# Side-chain substitutions at a minibinder interface with a bacterial DUF1902 protein

The binder covered a broad surface of its target, a bacterial DUF1902 domain-containing protein. This surface ran from a set of strands and adjoining loops to one flank of a helix, and displayed both aromatic and acidic side chains. All structures and binding outcomes described here were computed, and none had experimental support.

Target sequence: MSWDYRVIESGGTFTIHEVHYNDKDAITAISEEPMGPSGQTLEELKDDVEYFLRALTMPVLRREEITFAPMDGK

Starting minibinder, 80 residues: MKQELTIVVRGRRQRKALRRALRRAARKNPDDPEFVEEASEIMHHLLIAEGQPDGDEVEITVPVSNYDAFEEIIAEALAQ

Here is the predicted structure of the unmutated complex.
């Protein structure tokens, strides 16, 4: 299993969500609400912001087109 | 040997705080794939539960290889 941040588009609005994948790289879950960056130190916050920037370089996911695969990749 | 860990969290704030703590722990332990996989499994269960009303309890049971490490992470996250 893996996870990252991705841009999701829904109804013309673009937001960043936590996204989870199975071992076949299919989406298994997304956060219902948009994520903001966080950390327990300024350095951890900076690291989290960098992951948000990476999300902007990846293809936009269209919420209406997302289908959810099983967690175990059955 | 794995032990079963049972986690009880209540509400969206605790679920989010625990996901953030587990993500940090996994990022700090990239060379421990079993720990990363176990943390990821807990985070996934928390995401599936995200549609639950605020204030509802979510109970998760996951086999883990380092019970004490996960228990410390969870206790710290839920104390915030």

Binder helix 1 initially directed arginines and a lysine toward target E18, E33, E44 and D48. Helix 2 lay across target M1, H20 and T28 through E32, and both helices met target W3. Each candidate was derived from, and compared with, the best design so far, termed the incumbent. Substitutions always refer to the binder.

## The contact faces of helices 1 and 2

With L47V, candidate 1 was predicted to form the complex about as readily as the starting design. The helix 2 leucine had rested against target E18, H20, A29, I30 and S31, whereas the shorter valine reached H20, I30 and S31. A smaller aliphatic group apparently sufficed here, but the tie left the incumbent in place.

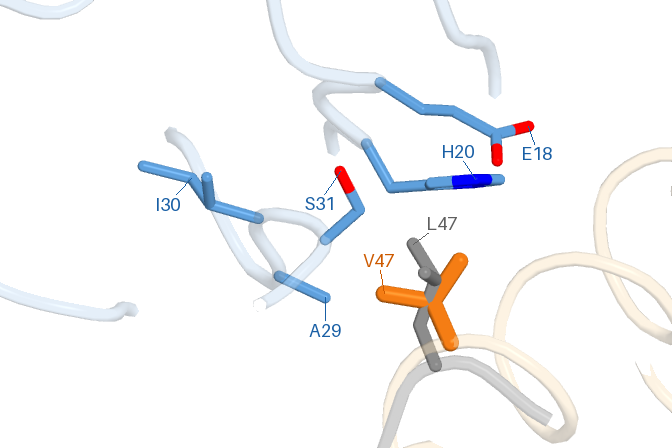
L47V beside target E18, H20, A29, I30 and S31, with the old side chain gray, the new one orange and target residues blue. In every panel, a dashed line is a polar contact in that particular model; the discussion ignores those that don't recur across predictions.

In candidate 2, R20Y, the modelled interaction suffered greatly. The helix 1 arginine had hydrogen-bonded to target S38 and the backbone of G36; tyrosine instead lay against M35. Binder R23 also turned from target E18 toward S38 and D48, and the salt bridge between binder R12 and target E33 disappeared. The rigid ring may have disturbed the surrounding polar network.

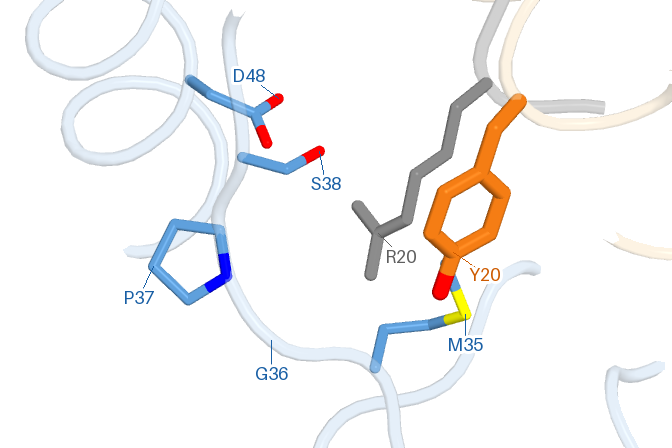
R20Y with target M35, G36, P37, S38 and D48.

Carrying R24N+L47I, candidate 3 was essentially unchanged in predicted binding and was not retained. On helix 1, asparagine replaced the arginine's hydrogen bond to target Q40 and salt bridge to E44 with a hydrogen bond and close contact to E44. Isoleucine at 47 kept only target E18 and H20. A neutral donor seemed adequate opposite E44, although the two effects could have offset each other.

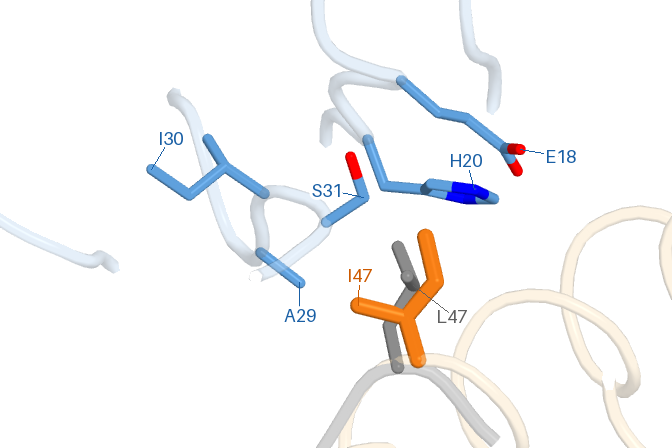
L47I near target E18, H20, A29, I30 and S31.

Candidate 4, R27L, performed worse than the incumbent in the predictions. Leucine preserved this helix 1 position's contacts with target W3 and Y51 but could not form the salt bridge to D48. Binder R23 took over D48 while giving up E18. Arginine probably suited the site because its hydrocarbon stem could lie on the aromatic rings while its charged tip reached the acid.

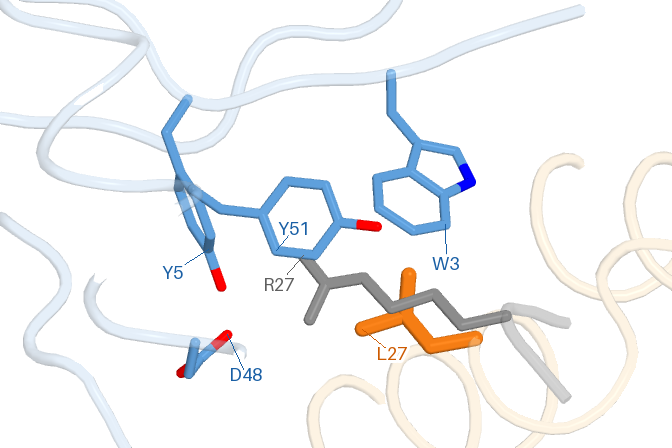
R27L among target W3, Y5, D48 and Y51.

Predicted affinity stayed about the same for candidate 5, E50D, which was set aside. The helix 2 glutamate had hydrogen-bonded to the backbone of target E32 while sitting near that residue's negative charge; aspartate hardly reached it. Losing a bond and easing a repulsion may have balanced out. The bridge from binder R12 to target E33 was again absent, without evident cost.

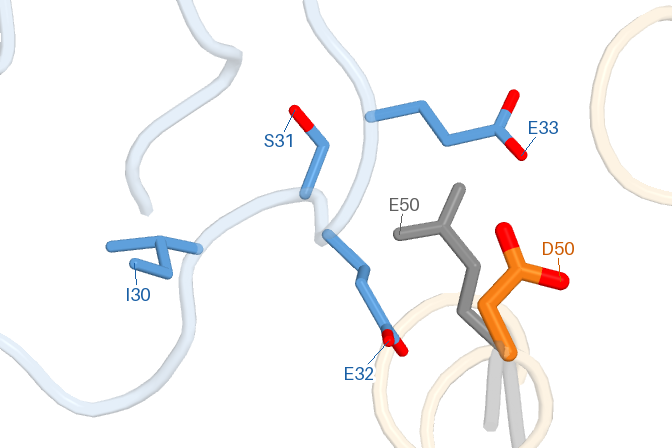
E50D alongside target I30, S31, E32 and E33.

## Helix 2 and the patch around target H20

M43F rendered candidate 6 far less potent in modelled binding. The helix 2 methionine had fitted against target W3 and H20, and with phenylalanine the binder could not be placed reliably. The likeliest inference was that a flexible chain could adapt to the space between those rings, whereas a broad, rigid group could not.

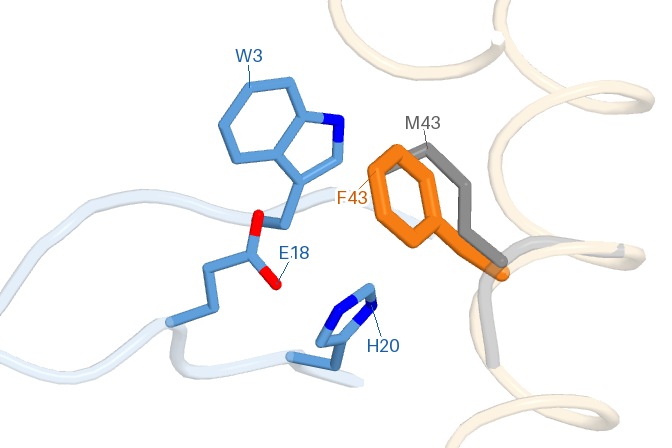
M43F next to target W3, E18 and H20.

With H44F, candidate 7 was expected to form the complex more readily, and it became the incumbent. Histidine had contacted target H20, T28, A29 and M71 and hydrogen-bonded to T28. Phenylalanine gave up that bond but stayed against T28, A29 and M71, while binder L47 lost touch with target E18. The methyl groups and methionine of this patch plausibly favored a nonpolar ring, which costs less to remove from water. The same residue type had thus fared very differently at adjacent positions.

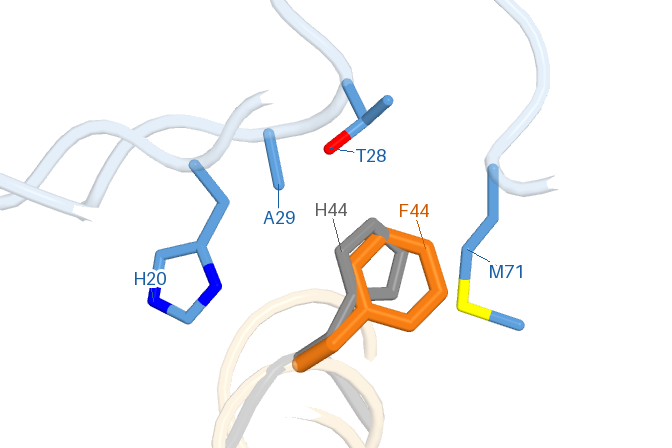
H44F with target H20, T28, A29 and M71.

The predicted interaction suffered severely in candidate 8, R19Y+R27V+S40I. The changes removed the helix 1 arginines paired with target E18 and D48, and put a branched side chain where a helix 2 serine had met target M1. No dependable arrangement of the complex emerged, so lost charge pairing could not be distinguished from crowding.

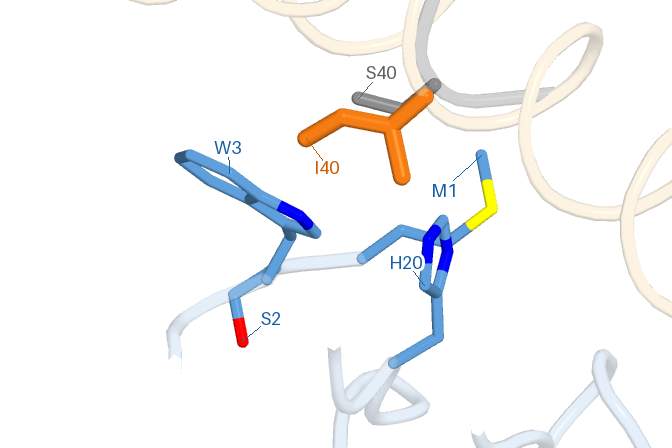
S40I near target M1, S2, W3 and H20.

Carrying V9I, candidate 9 was about level with the incumbent in computed binding and was not adopted. Neither residue at this strand 1 position made lasting contact with the target, consistent with a conservative change outside the interface.

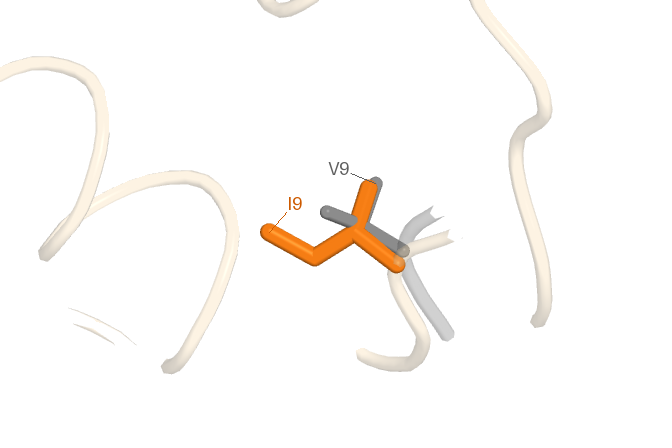
V9I, with no target residue near enough to be drawn.

Candidate 10, L47F+G51N, was predicted to perform far worse than the incumbent. Leucine had lain on target H20 and A29 through S31, and the glycine in the following loop had only grazed E32. The variant's binding geometry was too uncertain to interpret. An oversized ring at 47 was a reasonable suspect, but the loop substitution could also have contributed.

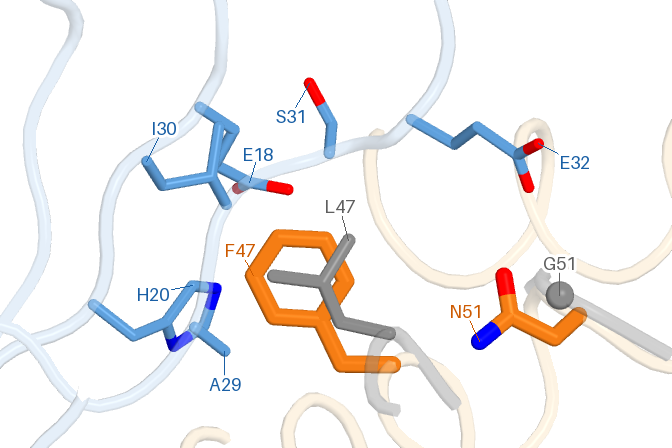
L47F+G51N beside target E18, H20 and A29 through E32.

## The acidic residues and their neighbors

Predicted affinity went up for candidate 11, R12K+R24N+L47V, and all three substitutions entered the incumbent. On helix 1, K12 formed a salt bridge to target E33, which R12 had no longer held steadily, and N24 hydrogen-bonded to E44 in place of the arginine's salt bridge. V47 contacted target H20 and S31. Binder K16 also paired with target E33, and binder R23 added a bridge to D48. Better charge pairing may have explained the gain, but no single substitution could be credited.

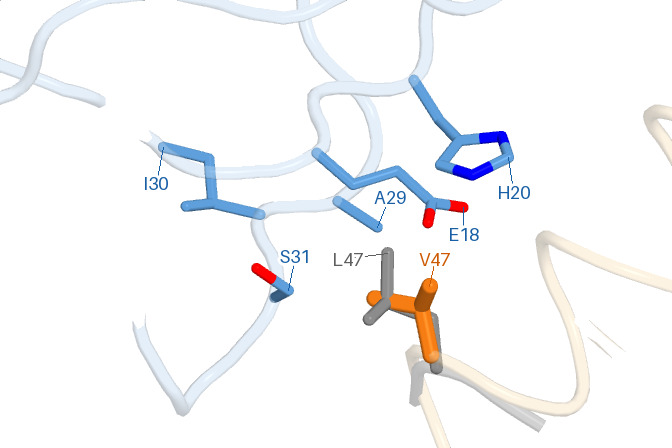
L47V with target E18, H20, A29, I30 and S31.

R19Y+R23A+Q80D made candidate 12 less potent in predicted binding. Y19 exchanged the salt bridge to target E18 for contacts with E18 and H20, including a hydrogen bond to H20. On the same helix, R23 had lain against target W3 and Y5, hydrogen-bonded to Y5 and bridged E18 and D48; alanine kept only W3. The terminal residue lost a faint contact with target Q40. Although binder R20 took up E18, this apparently did not replace the two arginines.

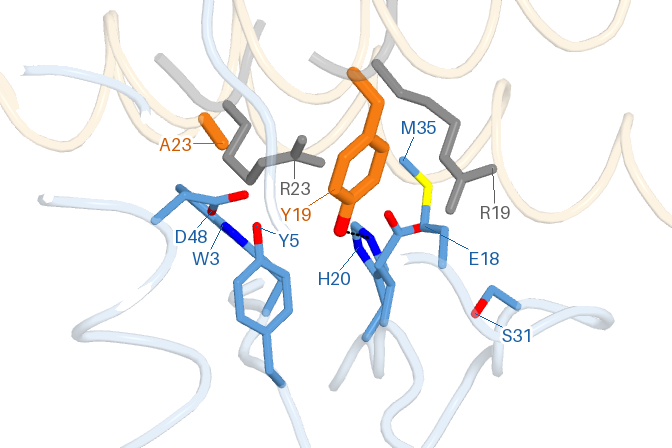
R23A+R19Y among target W3, Y5, E18, H20, M35 and D48.

With E41R+M43F, candidate 13 was expected to form the complex much less readily. These helix 2 positions had contacted target M1 and the W3/H20 pair, respectively, and the variant yielded no trustworthy placement. M43F alone had behaved similarly, so the result said little about the charge reversal at 41.

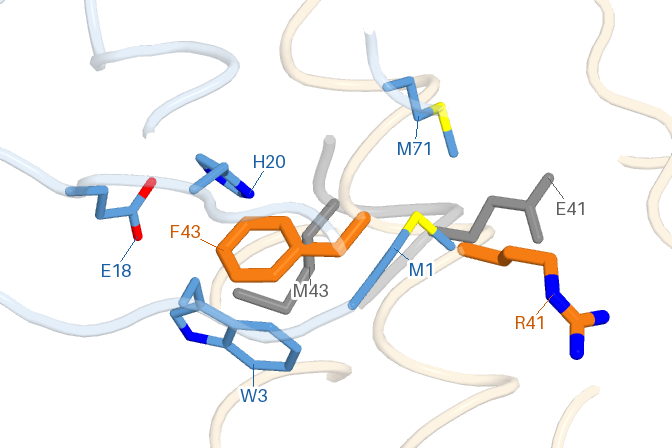
M43F+E41R near target M1, W3, E18, H20 and M71.

The modelled interaction suffered in candidate 14, K12Y+R19T. Tyrosine made no persistent contact where lysine had paired with target E33, and threonine scarcely reached E18. Binder K16 and R23 also lost their bridges to target E33 and E18, respectively. Removing two positive charges from helix 1 probably left it less complementary to this acidic surface.

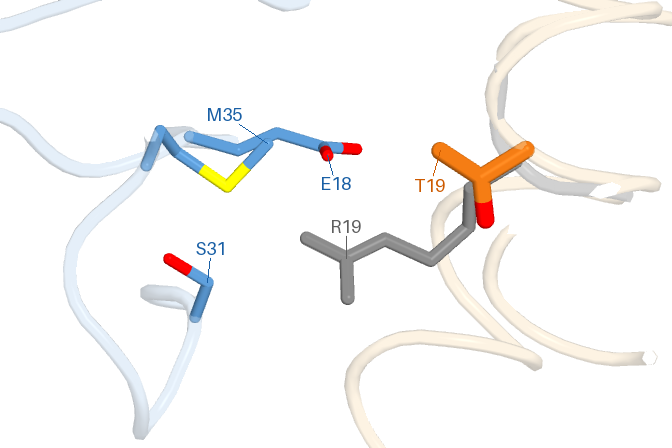
R19T with target E18, S31 and M35.

Carrying R20L+G51P, candidate 15 was roughly unchanged in predicted binding, and the incumbent stood. Both positions were marginal before and after, with 20 brushing target S38 and Q40 and 51 brushing E32. Binder R23 shifted from target Y5 toward S38, and binder K12 released E33. Arginine at 20 therefore seemed dispensable in this background, suggesting that the earlier R20Y result reflected tyrosine's shape or the closer contacts R20 then made.

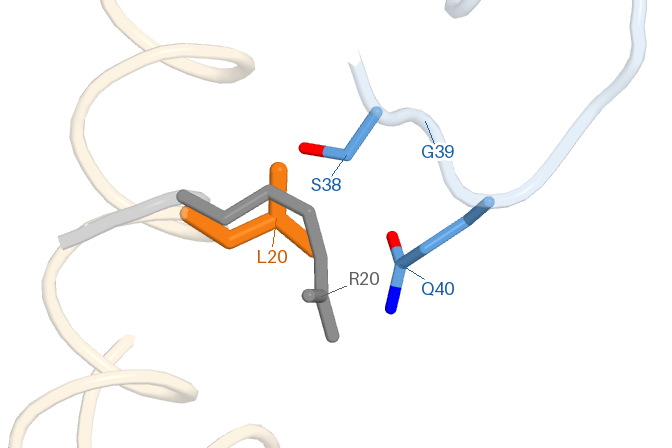
R20L beside target S38, G39 and Q40.

## The helix faces around target W3 and H20

Candidate 16, E37D+V47A, performed far worse than the incumbent in the predictions. On helix 2, D37 gained a hydrogen bond to the backbone of target M1 but remained near the like charge of D23. A47 kept target H20 and lost S31. Binder F44 also lost target H20, and binder R23 lost its packing on Y5 and bridge to E18. Alanine may have been too small to support the interface, although its effect was not isolated.

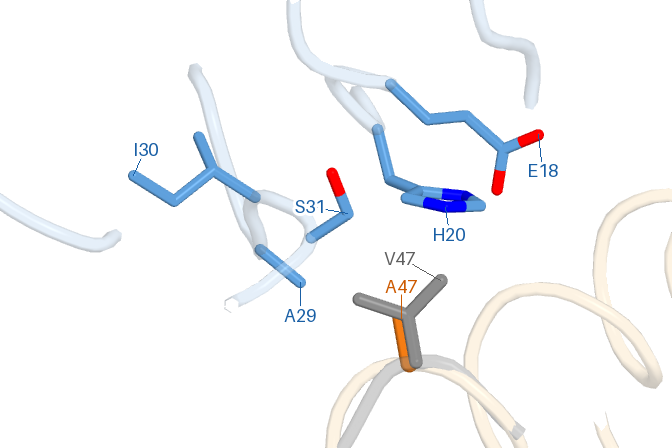
V47A near target E18, H20, A29, I30 and S31.

Predicted affinity rose for candidate 17, A21L+S40A, which replaced the incumbent. L21 on helix 1 just reached target Q40, where alanine had made no steady contact. A40 touched both target M1 and W3, whereas serine had touched only M1. Binder V36 also settled against target W3, and binder E50 gained contacts with S31 and the backbone of E33. A small, helix-favoring nonpolar residue plausibly let helix 2 sit more snugly, though L21 may have shared in the gain.

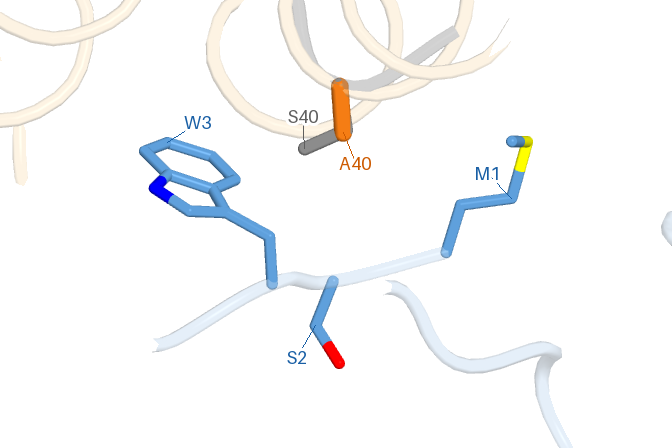
S40A with target M1, S2 and W3.

R19L+R27V+E37K rendered candidate 18 much less potent in computed binding. L19 only skimmed target E18, and V27 contacted W3, D47 and Y51 without a bridge to D48. K37 removed the like-charge pairing with target D23 but merely grazed M1. Hydrogen bonds from binder R23 and N24 to target Y5 and E44 were also lost. As with R27L, nonpolar contact appeared a poor replacement for charge pairing.

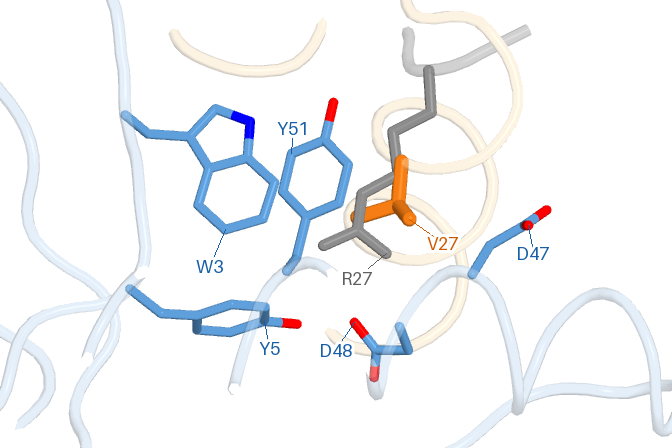
R27V among target W3, Y5, D47, D48 and Y51.

With R19K+A26L, candidate 19 was predicted to form the complex far less readily. R19 had bridged to target E18, and A26 on helix 1 had sat directly against W3; the variant could not be positioned with confidence. Leucine may have crowded the tryptophan, or lysine may have failed to reproduce arginine's reach and bonding geometry.

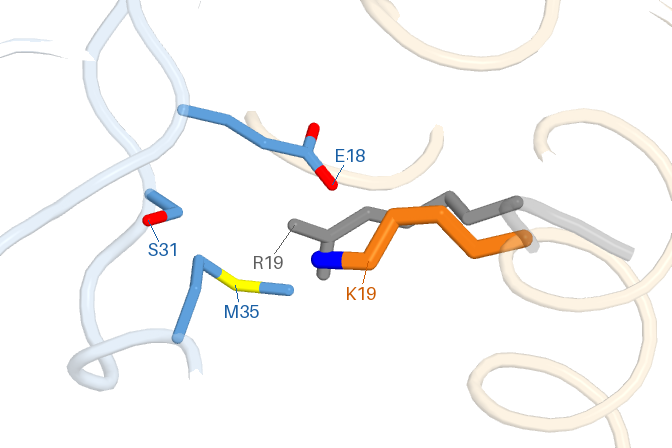
R19K near target E18, S31 and M35.

## The complete interface

Candidate 17 was the best design overall, carrying R12K+A21L+R24N+S40A+H44F+L47V. It was predicted to bind far better than the starting design, with a confidently modelled interface.

Final sequence: MKQELTIVVRGKRQRKALRRLLRNAARKNPDDPEFVEEAAEIMFHLVIAEGQPDGDEVEITVPVSNYDAFEEIIAEALAQ

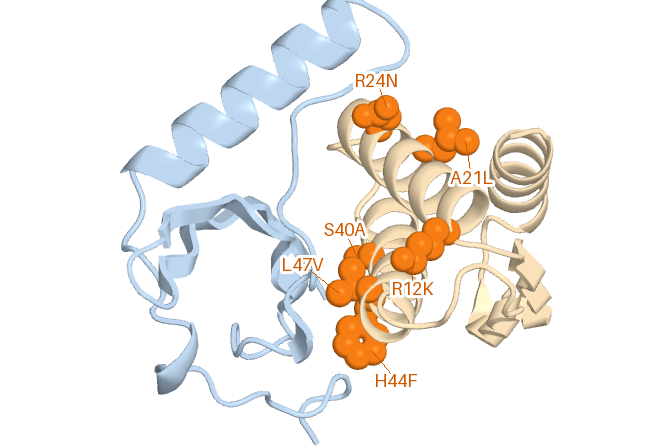
The final complex, with the target pale blue, the binder pale orange and side chains that differ from the start shown as orange spheres.

The predictions favored a closely fitted nonpolar center over target M1, W3 and H20. Binder A26 and A40 supplied small side chains against W3, joined by V36 and the flexible M43. Position 44 favored phenylalanine over histidine against target T28, A29 and M71, and position 47 accepted leucine, isoleucine or valine. Phenylalanine at 43 was strongly disfavored. Bulkier residues at 26 and 40, and alanine or phenylalanine at 47, also warranted caution, although they were tested only in combinations.

Around that center, the predictions favored positive charge on binder helix 1: R19 and R23 toward target E18, R27 toward D48, and lysines toward E33 and E44. Long arginine side chains at 23 and 27 could also lie against the target's aromatic rings. The evidence was most direct for R27, while every candidate replacing R19 or R23 fared worse but carried other changes. A neutral hydrogen-bond donor sufficed at 24, and positions 9 and 50 tolerated conservative changes. The main changes to avoid, on these predictions, were tyrosine at 20, crowding near target W3, and trading the salt bridges to target E18 and D48 for nonpolar contact.